Researcher: An aspartate sits on a short loop between helices of our target, a bacterial VapC family toxin from a type II toxin-antitoxin system. The binder is a nanobody, numbered sequentially rather than by an antibody scheme.

Target: MMIADTSALMAVLMDEPEGSSLHNAMVRDGTVLVSTGTAVELMIVALGKDDAVYQSAVQLLGKSFIRLTPLDETQMRAAVKAYQRFGKGRHPASLNFGDTFAYALATTRRLPLLFKGDDFVQTDIVPVV

Starting nanobody: QVQLQESGGGLVQAGGSLRVSCAASGRPISDYYMAWFRQAPGKEREFLAAMLSNGLTAYGDSVRGRFTISRDYAKNSVDLQLDGLRPEDTAVYYCAATGRGNTRTSPSSFDYWGQGTQVTVSS

In silico complex, binder last:
Amino acid sequence: MMIADTSALMAVLMDEPEGSSLHNAMVRDGTVLVSTGTAVELMIVALGKDDAVYQSAVQLLGKSFIRLTPLDETQMRAAVKAYQRFGKGRHPASLNFGDTFAYALATTRRLPLLFKGDDFVQTDIVPVV
Amino acid sequence: QVQLQESGGGLVQAGGSLRVSCAASGRPISDYYMAWFRQAPGKEREFLAAMLSNGLTAYGDSVRGRFTISRDYAKNSVDLQLDGLRPEDTAVYYCAATGRGNTRTSPSSFDYWGQGTQVTVSS
């Protein structure tokens, strides 16, 4: 089991070079948790890109290996603590609002996080790859 | 340097069906974002359907529910099943490809084009 961040999901939707390996990692694992906070961010970003990207986002979030996980009060508190510790303007990791949802789910569930790029490298997150 | 060749066009009566095929050569279709467009006389090219390497799809509004994109890696082809055809579907149908990481629907976003195949729908 793993958690997926918006950055990994967007790489799949945009068919970026890394997208194939990220998609294969999710399918091979078979159970990928996505915070409903992350899902909102993903769908809004996809709407801003193109209708084709939005259609693909709806399909991706409906895949059998994706488990949408409600943002609850425990996760909300963990997200605020993540921002206090690693937030933009507070720490070099520079987590933004959307990053906190993926971080909170990964840390409260003690699962590795699938992400692209450097968003979580300077945090204590355990990466999938 | 992928080369694209469409086939399967022809004349069909309204309500009928056709399957158009895009055979790719030189490179595998898994290297590309593949799409179908059409162009009626005096009109701009219209986005119909696209498929990402991972199987995710998108459709233009005018064809959603009637057209189905599919692929065959063994034949290195991307096909478009055209169902419920209407006279306004009469056009040249084009296959297009662009490098991965570029999932836009504008014709200007695509680097490689086939020659097109004519679909004519009679009343």

How do they meet?

Modeller: The structures and binding outcomes are all predictions, with no measurements behind them. That aspartate, the target's D15, lies against the binder's CDR2 and CDR3. CDR2 also runs along the target helix carrying Q55 and Q59.

Researcher: Does L52S/T103V compromise binding relative to the starting design?

Modeller: No, it's a large predicted improvement, and becomes the incumbent. In CDR2, S52 keeps leucine's contact with target D15 but gives up L13. In CDR3, threonine rested only on target M14, whereas V103 also reaches D15, A52 and V53. Binder R100 gains contacts with the target's D15 backbone and P17. Trading a hydroxyl for a methyl plausibly suits this largely nonpolar patch, though neither substitution can be credited alone.

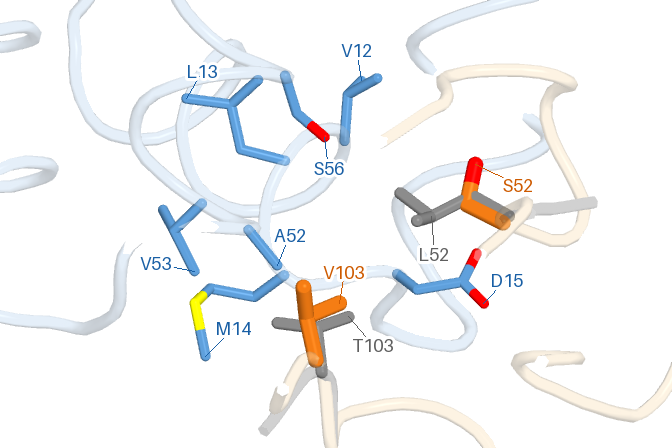
L52S/T103V near target M14, D15, A52 and V53, with old side chains gray, new ones orange and target residues blue. In every panel, a dashed line is a polar contact in that particular model; the text goes by what most predictions agree on, which may be fewer bonds.

Researcher: Would ordering L56N give me a better binder than I have now?

Modeller: No, a much worse one is predicted. This CDR2 leucine lies against target S56 and L60, and asparagine keeps only S56. A polar amide is probably a poor partner for L60. Binder N54 also trades its contact with target H23 for a hydrogen bond to the V12 backbone.

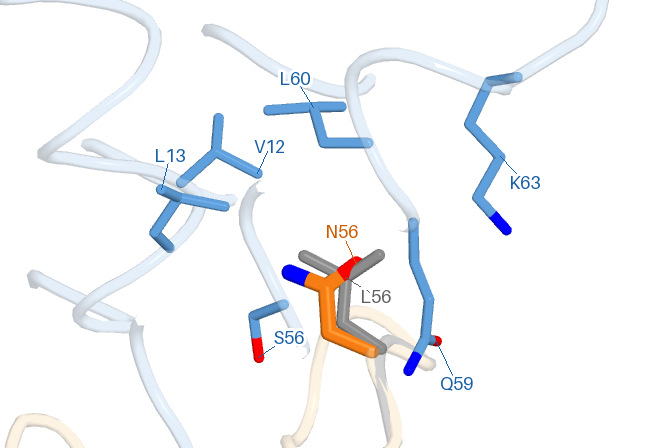
L56N beside target S56, Q59 and L60.

Researcher: I'm worried R100G might wreck binding. Should I be?

Modeller: Binding is predicted to worsen. This CDR3 arginine forms a salt bridge with target D15, hydrogen-bonds to S20 and the backbone of D15 and E16, and leans on P17. Glycine, with no side chain, only grazes D15. Binder S52 and V103 lose their D15 contacts too, suggesting that arginine helps seat its neighbours.

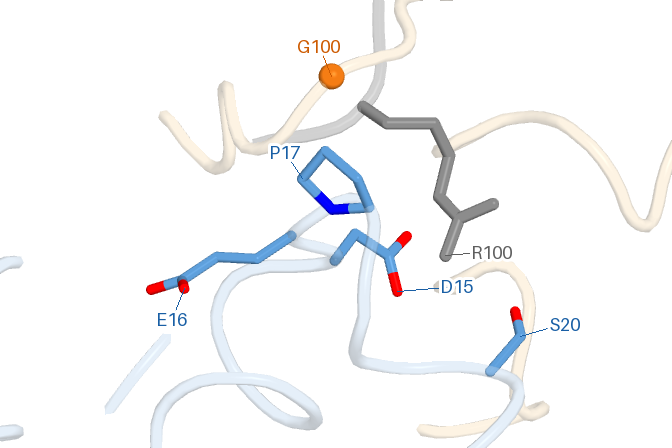
R100G beside target D15, E16, P17 and S20.

Researcher: Where does the G101S/T105V variant land relative to the incumbent?

Modeller: Far below it in the predictions. In CDR3, G101 makes backbone-to-backbone hydrogen bonds with target M14 and D15, which serine loses. V105 settles against target A52, which threonine only brushed, but binder R100 loses its bonds to the target backbone. Even a small side chain at 101 may obstruct that close approach, although the paired change leaves the cause open.

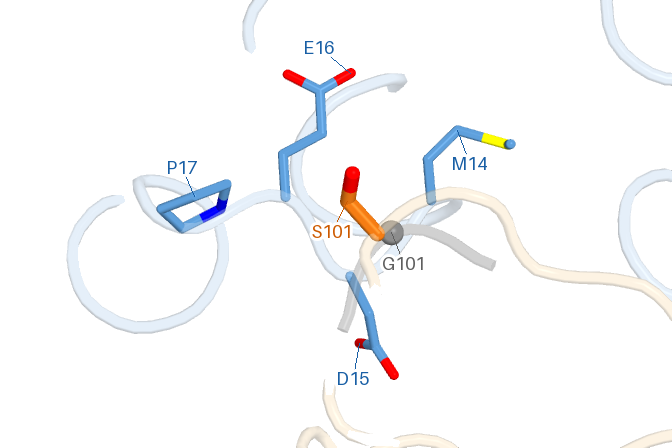
G101S beside target M14, D15, E16 and P17.

Researcher: Does V103E weaken or strengthen binding to the target?

Modeller: It is predicted to weaken it greatly. No reliable bound arrangement emerges, so there are no new contacts to read. Valine nestles among target M14, D15, A52 and V53. Glutamate would presumably push a negative charge into nonpolar surroundings, next to an aspartate.

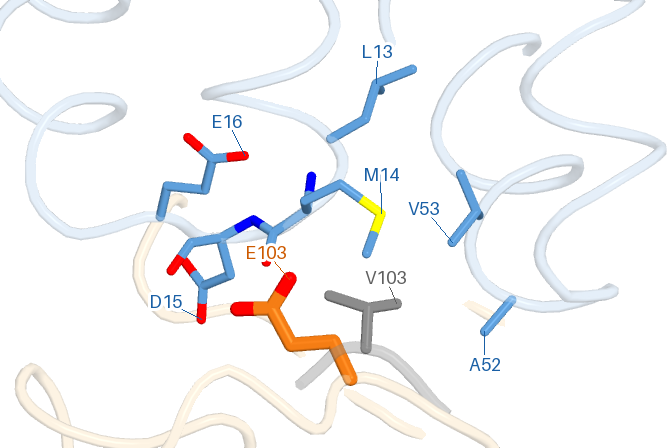
V103E laid onto the earlier design's pose, near target M14, D15, A52 and V53.

Researcher: Does R100Y compromise binding relative to the incumbent?

Modeller: Yes, it's predicted to. Tyrosine keeps the contact with target P17 but loses arginine's salt bridge and hydrogen bonds. Binder N54 picks up a hydrogen bond to target D15, while S52 and V103 lose touch with it. A neutral ring apparently cannot replace a charged group that donates several hydrogen bonds.

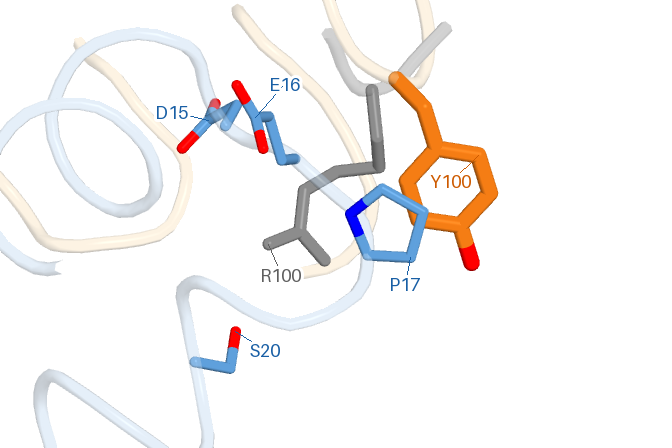
R100Y beside target D15, E16, P17 and S20.

Researcher: Would ordering R104N give me a better binder?

Modeller: Yes, a better one is predicted, and it becomes the incumbent, keeping L52S/T103V. This CDR3 arginine only skims target M14 and D50, and asparagine is just as peripheral, near D50 and A52. What's new is a hydrogen bond from binder T105 to target D50. The shorter side chain may let the loop settle, so the benefit looks indirect.

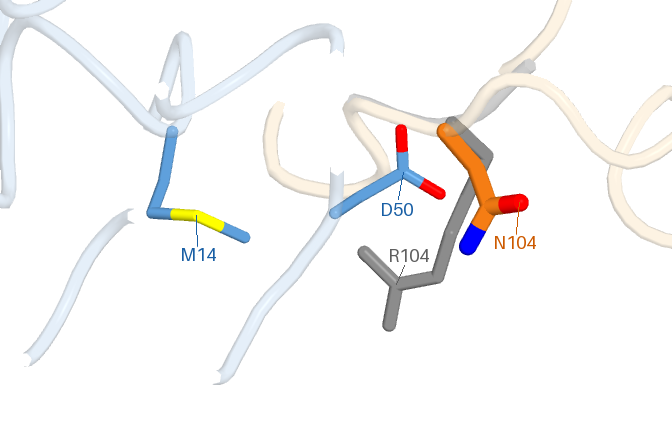
R104N near target M14 and D50.

Researcher: Should I worry that S53G might wreck binding?

Modeller: It is expected to reduce binding. This CDR2 serine hydrogen-bonds to target D15 through both backbone and side chain, and glycine keeps only the backbone bond. The missing hydroxyl, a good partner for a carboxylate, is the likely cost.

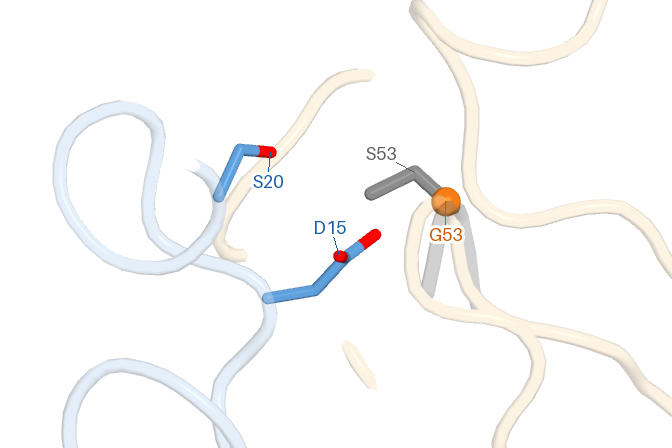
S53G beside target D15 and S20.

Researcher: Where does G101V/T105F land?

Modeller: Far below the incumbent, as predicted binding goes. The model finds no convincing complex. Binder G101 pairs with the target's M14 and D15 backbone, while T105 now hydrogen-bonds to D50 and rests on D50 and A52. Branched valine could crowd the first site, and phenylalanine brings bulk without a hydroxyl to the second. Either could be responsible.

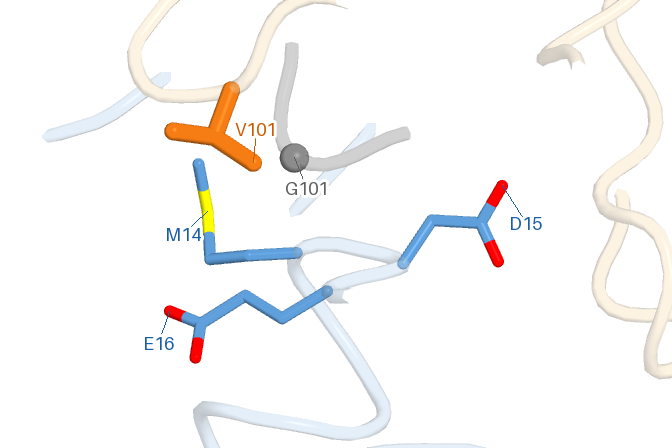
G101V laid onto the earlier design's pose, near target M14, D15 and E16.

Researcher: With N104 in place, does R100Y weaken or strengthen binding?

Modeller: It weakens predicted binding sharply, and this time no dependable pose appears. As before, tyrosine lacks the positive charge that arginine offers target D15. The contacts don't explain why the penalty is larger here.

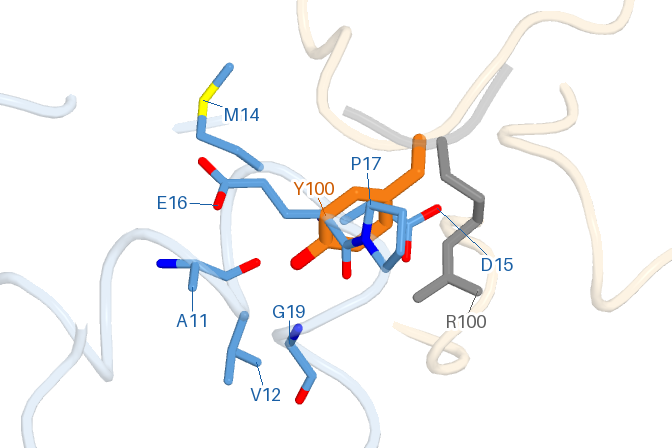
R100Y laid onto the earlier design's pose, near target D15, E16 and P17.

Researcher: Does Y59E/G101F compromise binding?

Modeller: Yes, severely, in the prediction. The binder shifts position. In CDR2, Y59's backbone bonded to target Q55, whereas E59 merely brushes N24. F101 gives up glycine's backbone pairing and lies on target L13, L60 and K63 instead. The ring may not fit its original site, and its new contacts apparently don't repay the move, but glutamate could contribute too.

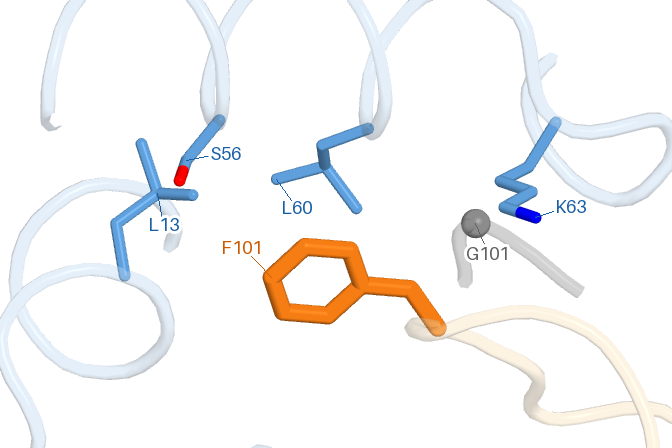
G101F near target L13, L60 and K63, with the old binder laid onto the new pose.

Researcher: Would ordering R100K/N104R give me a better binder?

Modeller: No, the prediction is for a far worse one. K100 still touches target D15, but without arginine's salt bridge or hydrogen bonds. Restored R104 only grazes target D50, and binder T105 loses a hydrogen bond there. Both may hurt, since this also undoes an earlier gain.

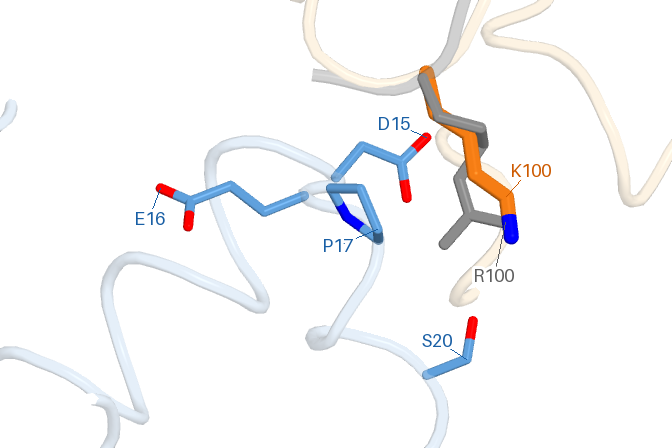
R100K beside target D15, E16, P17 and S20.

Researcher: I'm worried about Y33F/R100K. Should I be?

Modeller: Yes, binding is predicted to fall steeply. In CDR1, position 33 has only glancing contact with target D15 and A52, with either ring. K100 keeps the hydrogen bond to target S20 and touches D15, but loses the salt bridge, backbone bonds and P17 contact. Lysine's single amine probably cannot span as many partners as arginine's broad guanidinium, though neither lysine variant isolates it.

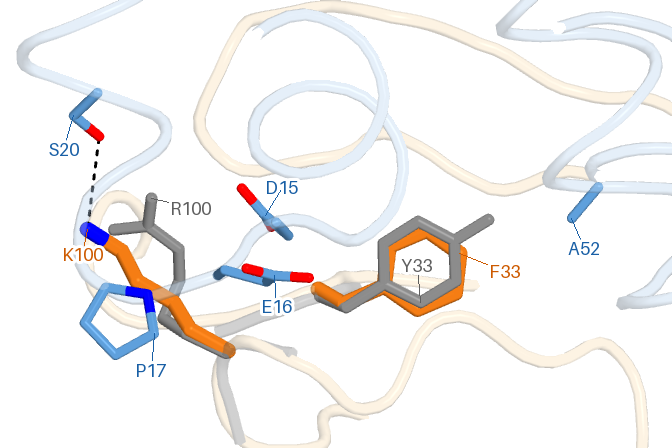
Y33F/R100K near target D15, E16, P17, S20 and A52.

Researcher: Where does T105A land relative to the incumbent?

Modeller: Far below it, by prediction. Alanine keeps the backbone hydrogen bond to target D50, but loses threonine's side-chain bond and its snug fit against D50 and A52. Binder R100 also lets go of the target's D15 and E16 backbone, so threonine may steady CDR3 as a whole.

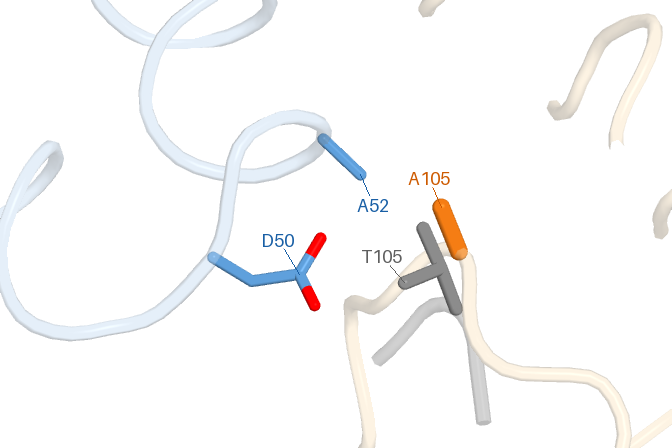
T105A beside target D50 and A52.

Researcher: Does N54S weaken or strengthen binding?

Modeller: Neither; predicted binding is about level, and the incumbent stays. Both small polar residues rest on target H23 from CDR2, so the amide seems dispensable. Binder framework residue D61 is no longer close to the like-charged target D51, with no evident benefit.

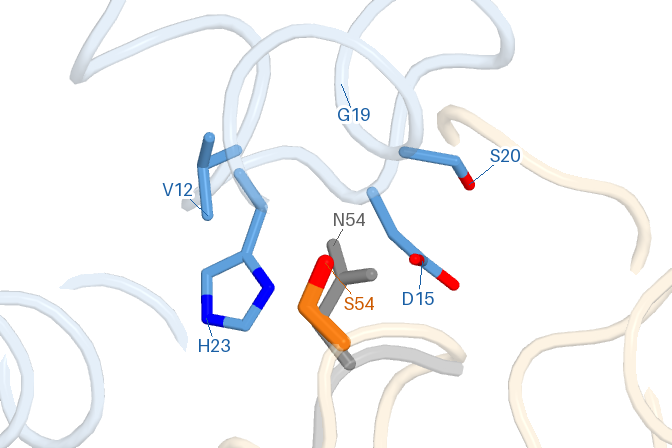
N54S near target D15, S20 and H23.

Researcher: Which design comes out best overall?

Modeller: L52S/T103V/R104N, with a confidently modelled interface and far better predicted binding than the start.

Final nanobody: QVQLQESGGGLVQAGGSLRVSCAASGRPISDYYMAWFRQAPGKEREFLAAMSSNGLTAYGDSVRGRFTISRDYAKNSVDLQLDGLRPEDTAVYYCAATGRGNVNTSPSSFDYWGQGTQVTVSS

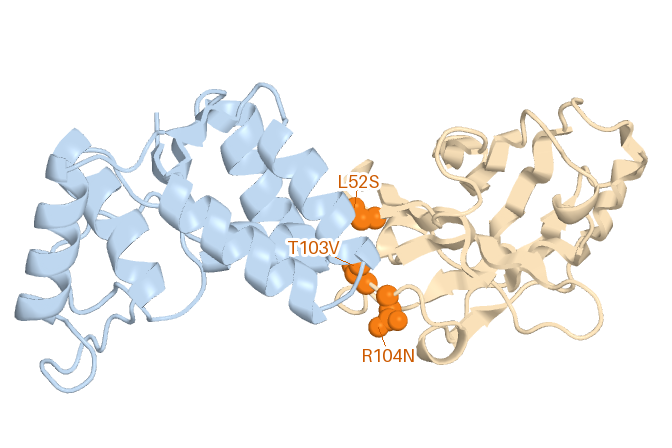
The whole final complex, target pale blue and binder pale orange, with side chains that differ from the start as orange spheres.

Researcher: What does this target want from a binder?

Modeller: The predictions favor surrounding target D15 with the binder's arginine at 100, a serine hydroxyl at 53 and backbone pairing from 101. Glycine looks safest at 101, although it only changes alongside other substitutions. They favor nonpolar side chains on the target's nonpolar patches: binder V103 against M14, A52 and V53, and L56 against L60. Binder T105 supplies a hydroxyl for target D50, apparently helped by asparagine rather than arginine at 104. Position 52 accommodates serine, and 54 takes serine or asparagine.

The favored design also keeps the hydrogen bonds from binder T57 and Y59 to target Q59 and Q55, and the salt bridge from framework R64 to target D51. The predictions argue against replacing binder R100, perhaps even with lysine, adding bulk at 101, putting negative charge at 103 or a polar amide at 56, and stripping the hydroxyl from 53 or 105.